# Fitting a minibinder to the helical face of a SinR family protein

The surface this binder covers is built mostly from helices, with a few loop residues alongside. It mixes prolines and phenylalanines with acidic and basic side chains. The target is a SinR family protein from Acetobacter, possibly just one domain of it, and the binder is a helical miniprotein of 69 residues.

Target sequence: MAVYMITYDIKVKDSFEYQPLYEAIKGISGYWCHPVESVWFVDTVRFSADDIVGKLKPFLTLRSHNGDRILVNRCTESNSGWFSKDSIDWFNSRNRTWTNPPY

Starting binder: SEAAELRALYQRAIALRRAGQPISPDFLRRIYRLMMRVAFDYAENGGEGTSEEEMAELARLARELRALQ

The two are predicted to dock like this:
Amino acid sequence: MAVYMITYDIKVKDSFEYQPLYEAIKGISGYWCHPVESVWFVDTVRFSADDIVGKLKPFLTLRSHNGDRILVNRCTESNSGWFSKDSIDWFNSRNRTWTNPPY
Amino acid sequence: SEAAELRALYQRAIALRRAGQPISPDFLRRIYRLMMRVAFDYAENGGEGTSEEEMAELARLARELRALQ
């Protein structure tokens, strides 16, 4: 179980082309948060960072230059920022797997 | 399958734009809704329905349609 930060750099202003990307992220987990435009968090029991990248690749133009970029990183509960109350509540929920004592 | 239906819809929409003909708003909404469902299910199901190769092709068709705007 882990919380992953998903961040991407996409080159197209019109979000219609990337709506399937956003739906795929929501499909990864029912526990997701979209606190800023290019950053999502997912809390999953099923998928690794590599699994998440693999699932999202079809929705990106991955090439050596002028391509989209994606990074997925496992996160601890340590965060700071300026974002909506809904996002703050998501991070602070006792059901987040980063708040579980792993030992 | 929903992926096969979606592919056919994209191919029709692309053909219309290449012919210089408009695509109705209802047709675009149908494509949009179906793509949203296919992408969600693909990510959720780990490839049991739509394969990675099939999803990549659908995503390519979506980009092609937009490029013809």
């Amino acid at each position: 179980m882990a919380v992953y930060m998903i961040t991407y750099d996409i080159k197209v202003k019109d979000s219609f082309e990337y709506q399937p990307l956003y739906e795929a992220i929501k499909g990864i987990s029912g526990y997701w948060c979209h606190p800023v435009e290019s950053v999502w968090f997912v809390d999953t029991v099923r998928f690794s960072a590599d699994d998440i990248v693999g699932k999202l690749k079809p929705f990106l133009t991955l090439r050596s230059h002028n391509g989209d970029r994606i990074l997925v990183n496992r996160c601890t509960e340590s965060n700071s920022g300026w974002f909506s109350k809904d996002s703050i509540d998501w991070f602070n929920s006792r059901n987040r797997t980063w708040t579980n004592p792993p030992y | 399958s929903e992926a096969a239906e979606l592919r056919a819809l994209y191919q029709r929409a692309i053909a219309l734009r290449r012919a210089g003909q408009p695509i109705s708003p209802d047709f675009l909404r149908r494509i949009y809704r179906l793509m949203m469902r296919v992408a969600f299910d693909y990510a959720e199901n780990g490839g049991e329905g739509t394969s990675e190769e099939e999803m990549a092709e659908l995503a390519r068709l979506a980009r092609e349609l937009r490029a013809l705007q």

All structures and effects on binding here are computed predictions, not measurements. Every mutation is in the binder, and each mutant is compared with the template, meaning the best design so far.

## Along the binder's second helix

What happens on changing phenylalanine 40 to leucine? Predicted affinity decreases. Leucine keeps the position hydrophobic but gives up the aromatic ring. Neither the starting binder nor this mutant can be placed reliably on the target, so contacts cannot explain the difference.

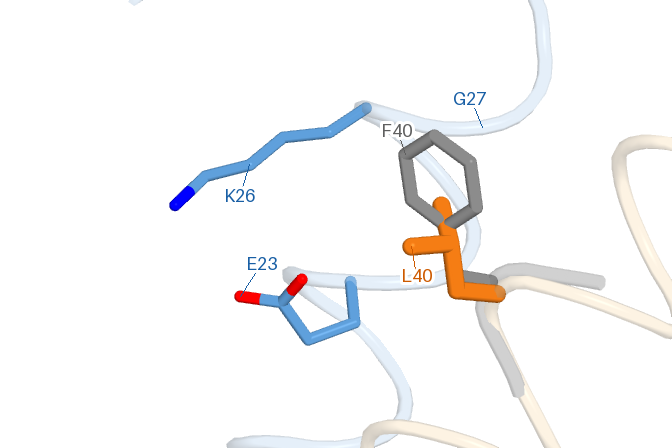
Phenylalanine 40 to leucine, with the old side chain in gray, the new one in orange, and target Glu23, Lys26 and Gly27 in blue. The close-ups each come from a single predicted structure, whose polar contacts are dashed; the text counts only contacts that most of the models share.

How does methionine 36 to tyrosine fare? It is predicted to be harmful. A flexible side chain becomes a broad, rigid ring, but with the docking still uncertain, no particular clash can be blamed.

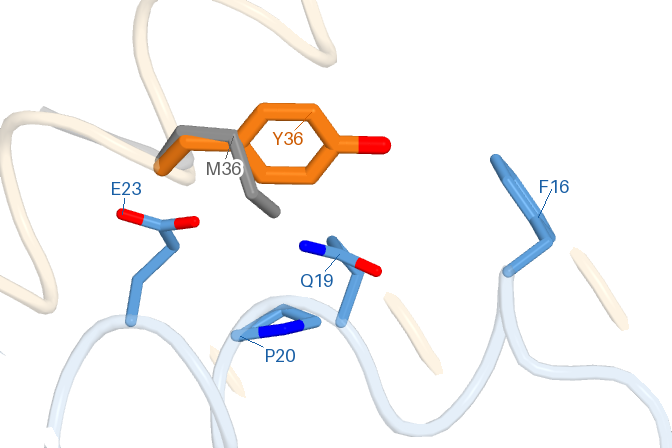
Methionine 36 to tyrosine, with target Phe16, Gln19, Pro20 and Glu23.

What about tyrosine 42 to leucine? This mutation is predicted to destabilize the complex. It removes both a ring and a hydroxyl, and the binder's position remains unresolved.

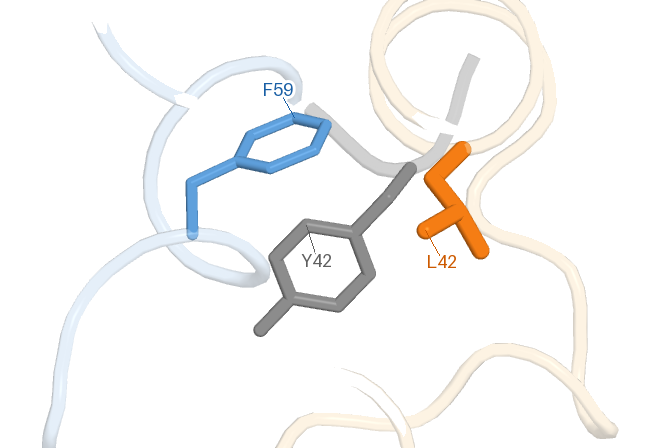
Tyrosine 42 to leucine near target Phe59, with the old binder laid onto the new pose.

What does alanine 39 to arginine do? Predicted affinity decreases, leaving the starting binder as the template. A methyl group gives way to a long, charged chain, again without trustworthy contacts to interpret.

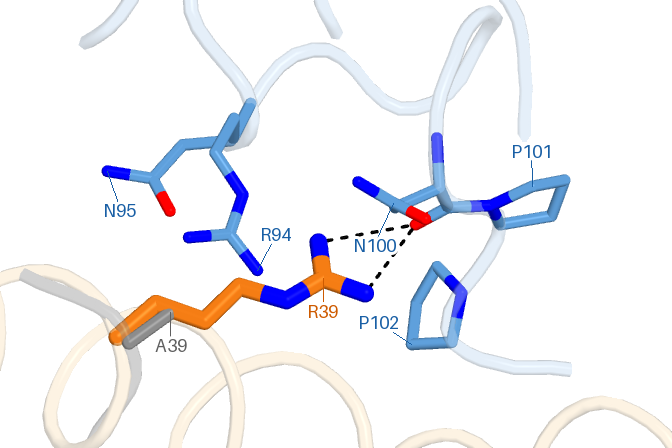
Alanine 39 to arginine, with target Arg94, Asn95, Asn100, Pro101 and Pro102 and the old binder laid onto the new pose.

And alanine 43 to glycine? This is predicted to stabilize the complex, and the mutant becomes the template. The binder now takes up a defined position, with the backbone of Gly43 hydrogen bonded to target Lys55. Glycine usually costs a helix some stability, but losing the methyl group may let this one sit closer to the target.

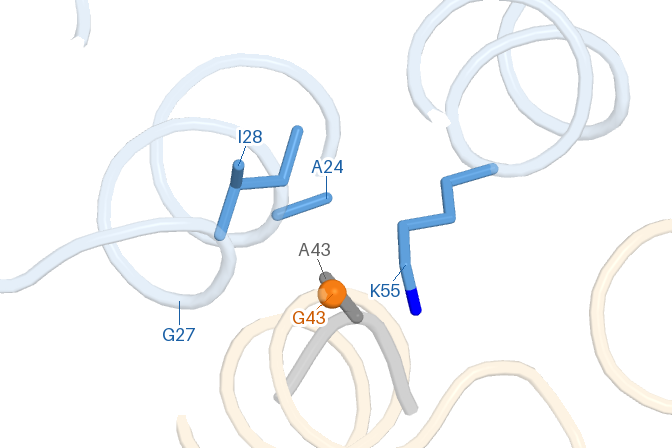
Alanine 43 to glycine, with target Ala24, Gly27, Ile28 and Lys55.

## Where the second and third helices meet the target

What follows from changing arginine 63 to glutamate, in the third helix? Predicted affinity is about the same, and the template keeps arginine. Arg63 rests against target Glu17, whereas the glutamate finds no lasting partner, so that contact appears dispensable.

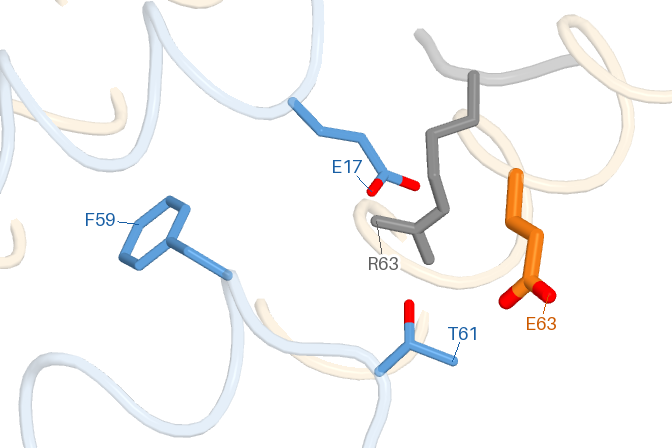
Arginine 63 to glutamate, with target Glu17, Phe59 and Thr61.

How do alanine 39 to isoleucine and alanine 56 to serine work together? They are predicted to destabilize the complex severely. In the template, Ala39 nestles against target Pro20 and Phe59, and Ala56 against target Pro58; the mutant has no dependable placement. Isoleucine may crowd its site, or serine may suit a nonpolar contact poorly, but the effects cannot be separated.

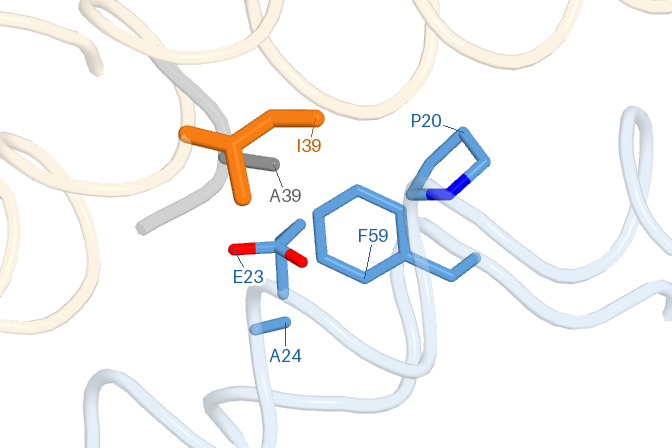
Alanine 39 to isoleucine, with target Pro20, Glu23, Ala24 and Phe59.

What is the effect of tyrosine 42 to tryptophan? It is predicted to be harmless but no real gain, so tyrosine stays. Both rings lie against target Lys55, Pro58 and Phe59, and tryptophan adds hydrogen bonding with Lys55. Given the earlier leucine result, an aromatic ring may be what matters here.

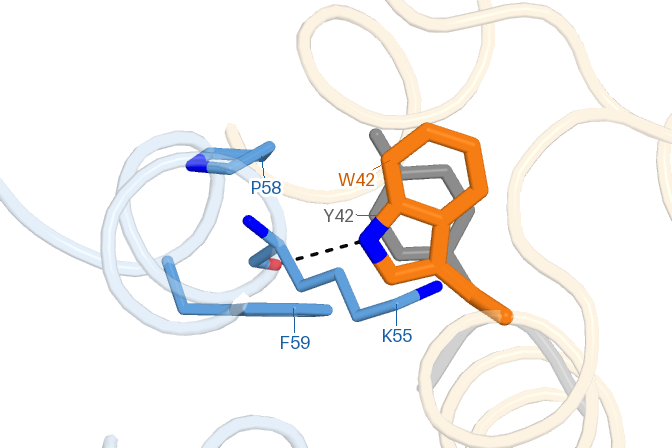
Tyrosine 42 to tryptophan, with target Lys55, Pro58 and Phe59.

How does the interface respond to phenylalanine 40 to glutamate? Predicted affinity decreases sharply. Phe40 covers target Lys26 and Gly27, while the mutant no longer docks convincingly. Glutamate sacrifices that broad contact and may also be repelled by nearby target Glu23.

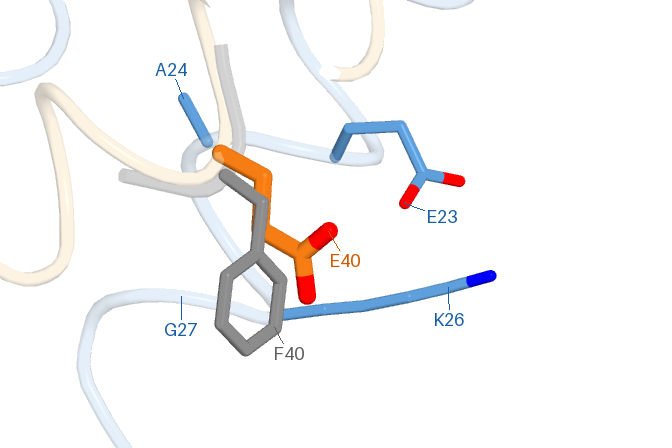
Phenylalanine 40 to glutamate, with target Glu23, Ala24, Lys26 and Gly27.

What if methionine 36 to tyrosine is paired with glutamate 52 to aspartate? The pair is predicted to be very harmful. Met36 lies across target Gln19, Pro20 and Glu23, and Glu52 only grazes target Pro58; after the mutations, the arrangement becomes uncertain. Tyrosine is the likelier cause, since it also fares worse alone in the starting binder, though aspartate may contribute.

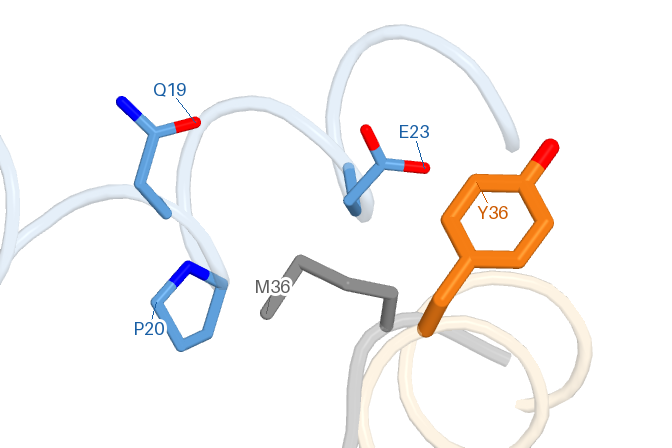
Methionine 36 to tyrosine, laid onto the template's pose, with target Gln19, Pro20 and Glu23.

What comes of alanine 39 to valine with asparagine 45 to glutamine? There is a large decrease in predicted affinity. The template's Ala39 meets target Pro20 and Phe59, and its loop residue Asn45 brushes target Lys55, but the mutant cannot be positioned reliably. Every larger residue tried at 39 appears in a poorer design, suggesting tight space, although glutamine could share the blame here.

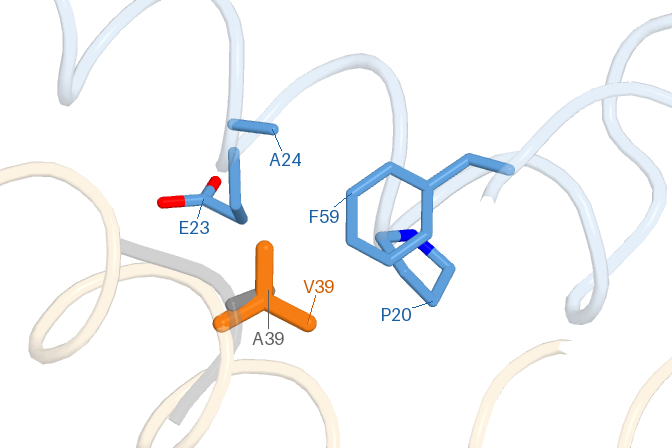
Alanine 39 to valine, with target Pro20, Glu23, Ala24 and Phe59.

Where does phenylalanine 40 to arginine lead? Predicted affinity is essentially unchanged, and Phe40 remains. Arginine preserves the contacts with target Lys26 and Gly27 and adds a salt bridge to target Glu23. Its flat, positively charged tip may stand in for the ring in a way that leucine and glutamate cannot.

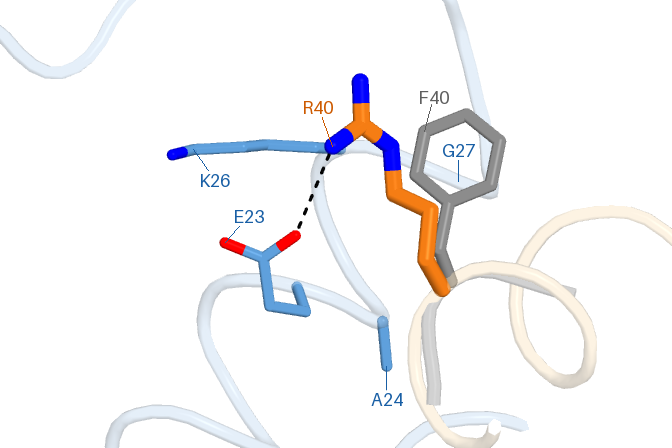
Phenylalanine 40 to arginine, with target Glu23, Ala24, Lys26 and Gly27.

How about tyrosine 42 to glutamate alongside alanine 59 to leucine? Together they are predicted to destabilize the complex greatly. Tyr42 leans on target Lys55, Pro58 and Phe59, and binder Ala59 lightly touches the same proline and phenylalanine. The mutant loses its defined placement, perhaps through the missing ring, crowding by leucine, or both.

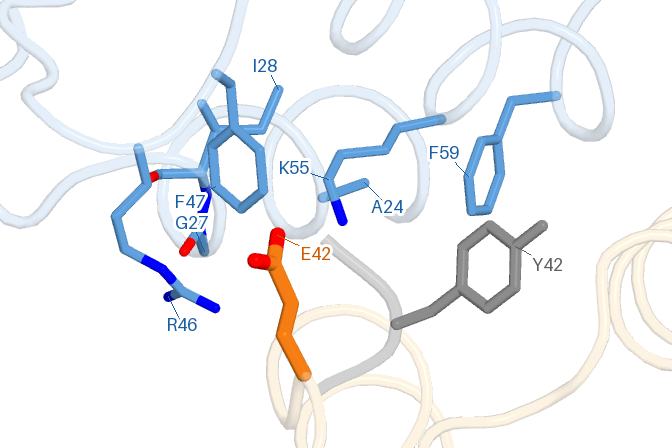
Tyrosine 42 to glutamate, laid onto the template's pose, with target residues including Ile28, Phe47, Lys55 and Phe59.

## Beside the target's Asp14 and Glu17

What do arginine 33 to glutamate and arginine 66 to histidine do in combination? Predicted affinity increases, and both enter the template. Position 33 makes no persistent target contact before or after. Arg66 touches target Asp14 and Glu17 and forms a salt bridge with Asp14, while histidine retains only the Glu17 contact. These contacts do not explain the gain, and neither mutation can be credited alone.

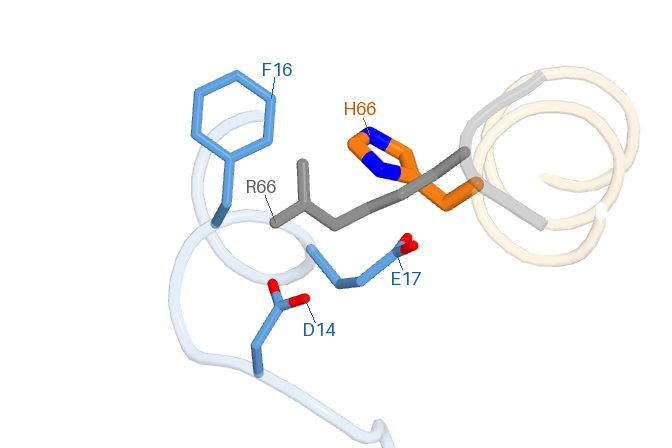
Arginine 66 to histidine, with target Asp14, Phe16 and Glu17.

## Around the target's Lys55 and Pro58

What happens with phenylalanine 40 to methionine plus glycine 43 to tyrosine? This combination is predicted to be highly harmful. The template holds Phe40 against target Lys26 and Gly27 and bonds Gly43 to target Lys55, whereas the mutant has no clear docking position. A bulky residue at 43 plausibly blocks close approach, consistent with glycine outperforming alanine, but methionine's share is unknown.

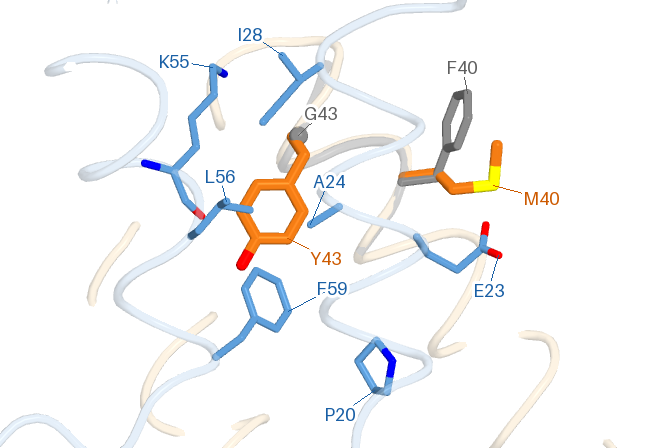
Glycine 43 to tyrosine and phenylalanine 40 to methionine, laid onto the template's pose, with target residues including Glu23, Ala24, Ile28 and Lys55.

How does glutamate 52 to proline fare? It is predicted to be helpful and joins the template. Either residue only skims target Pro58, but hydrogen bonds appear elsewhere: from binder Tyr42 to the backbone of target Lys55, and between the backbone of binder Asn45 and that lysine. Proline often suits the start of a helix, and it may steady the third helix and the preceding loop.

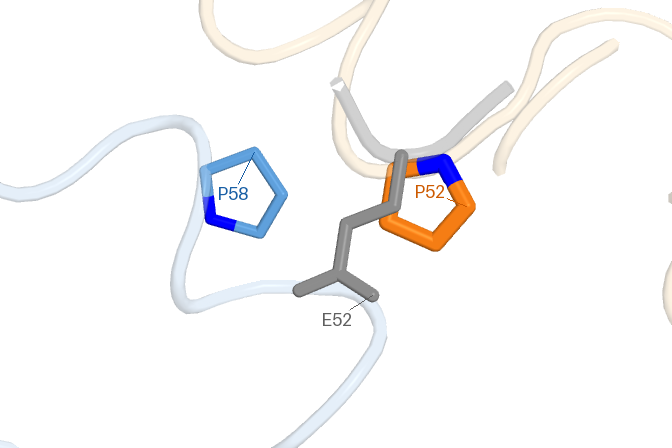
Glutamate 52 to proline, with target Pro58.

## The interface as a whole

The best design carries alanine 43 to glycine, arginine 33 to glutamate, arginine 66 to histidine and glutamate 52 to proline. Its predicted complex is far more favorable than the starting one, and its interface is modelled with confidence.

Final binder: SEAAELRALYQRAIALRRAGQPISPDFLRRIYELMMRVAFDYGENGGEGTSPEEMAELARLARELHALQ

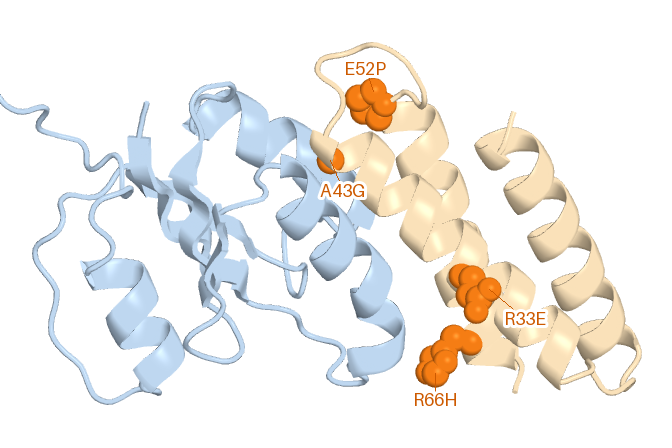
The final complex, with the target in pale blue, the binder in pale orange, and side chains that differ from the start as orange spheres.

The predictions favor an interface carried mainly by the binder's second helix. Tyr32 meets target Phe16, while Met35, Met36 and Ala39 gather around target Pro20. Further along, Phe40 covers target Lys26 and Gly27, Glu44 uses its backbone to hydrogen bond with target Gly27 and Arg46, and Tyr42, Gly43 and Asn45 bond with target Lys55. From the third helix, Met55, Ala56 and Ala59 cover the target's Pro58 and Phe59 patch, and in the final model His66 hydrogen bonds to target Asp14.

The favored side chains are glycine at 43, alanine at 39, methionine over tyrosine at 36, an aromatic ring at 42, phenylalanine or arginine at 40, and proline at 52. Glu33 and His66 are supported only as a pair. The predictions argue against leucine at 40 or 42 and glutamate at 40, and, with less certainty because several mutations come in pairs, against bulk at 39 or 43. Overall they favor a close fit of shape, since an added salt bridge or hydrogen bond does not by itself guarantee higher predicted affinity.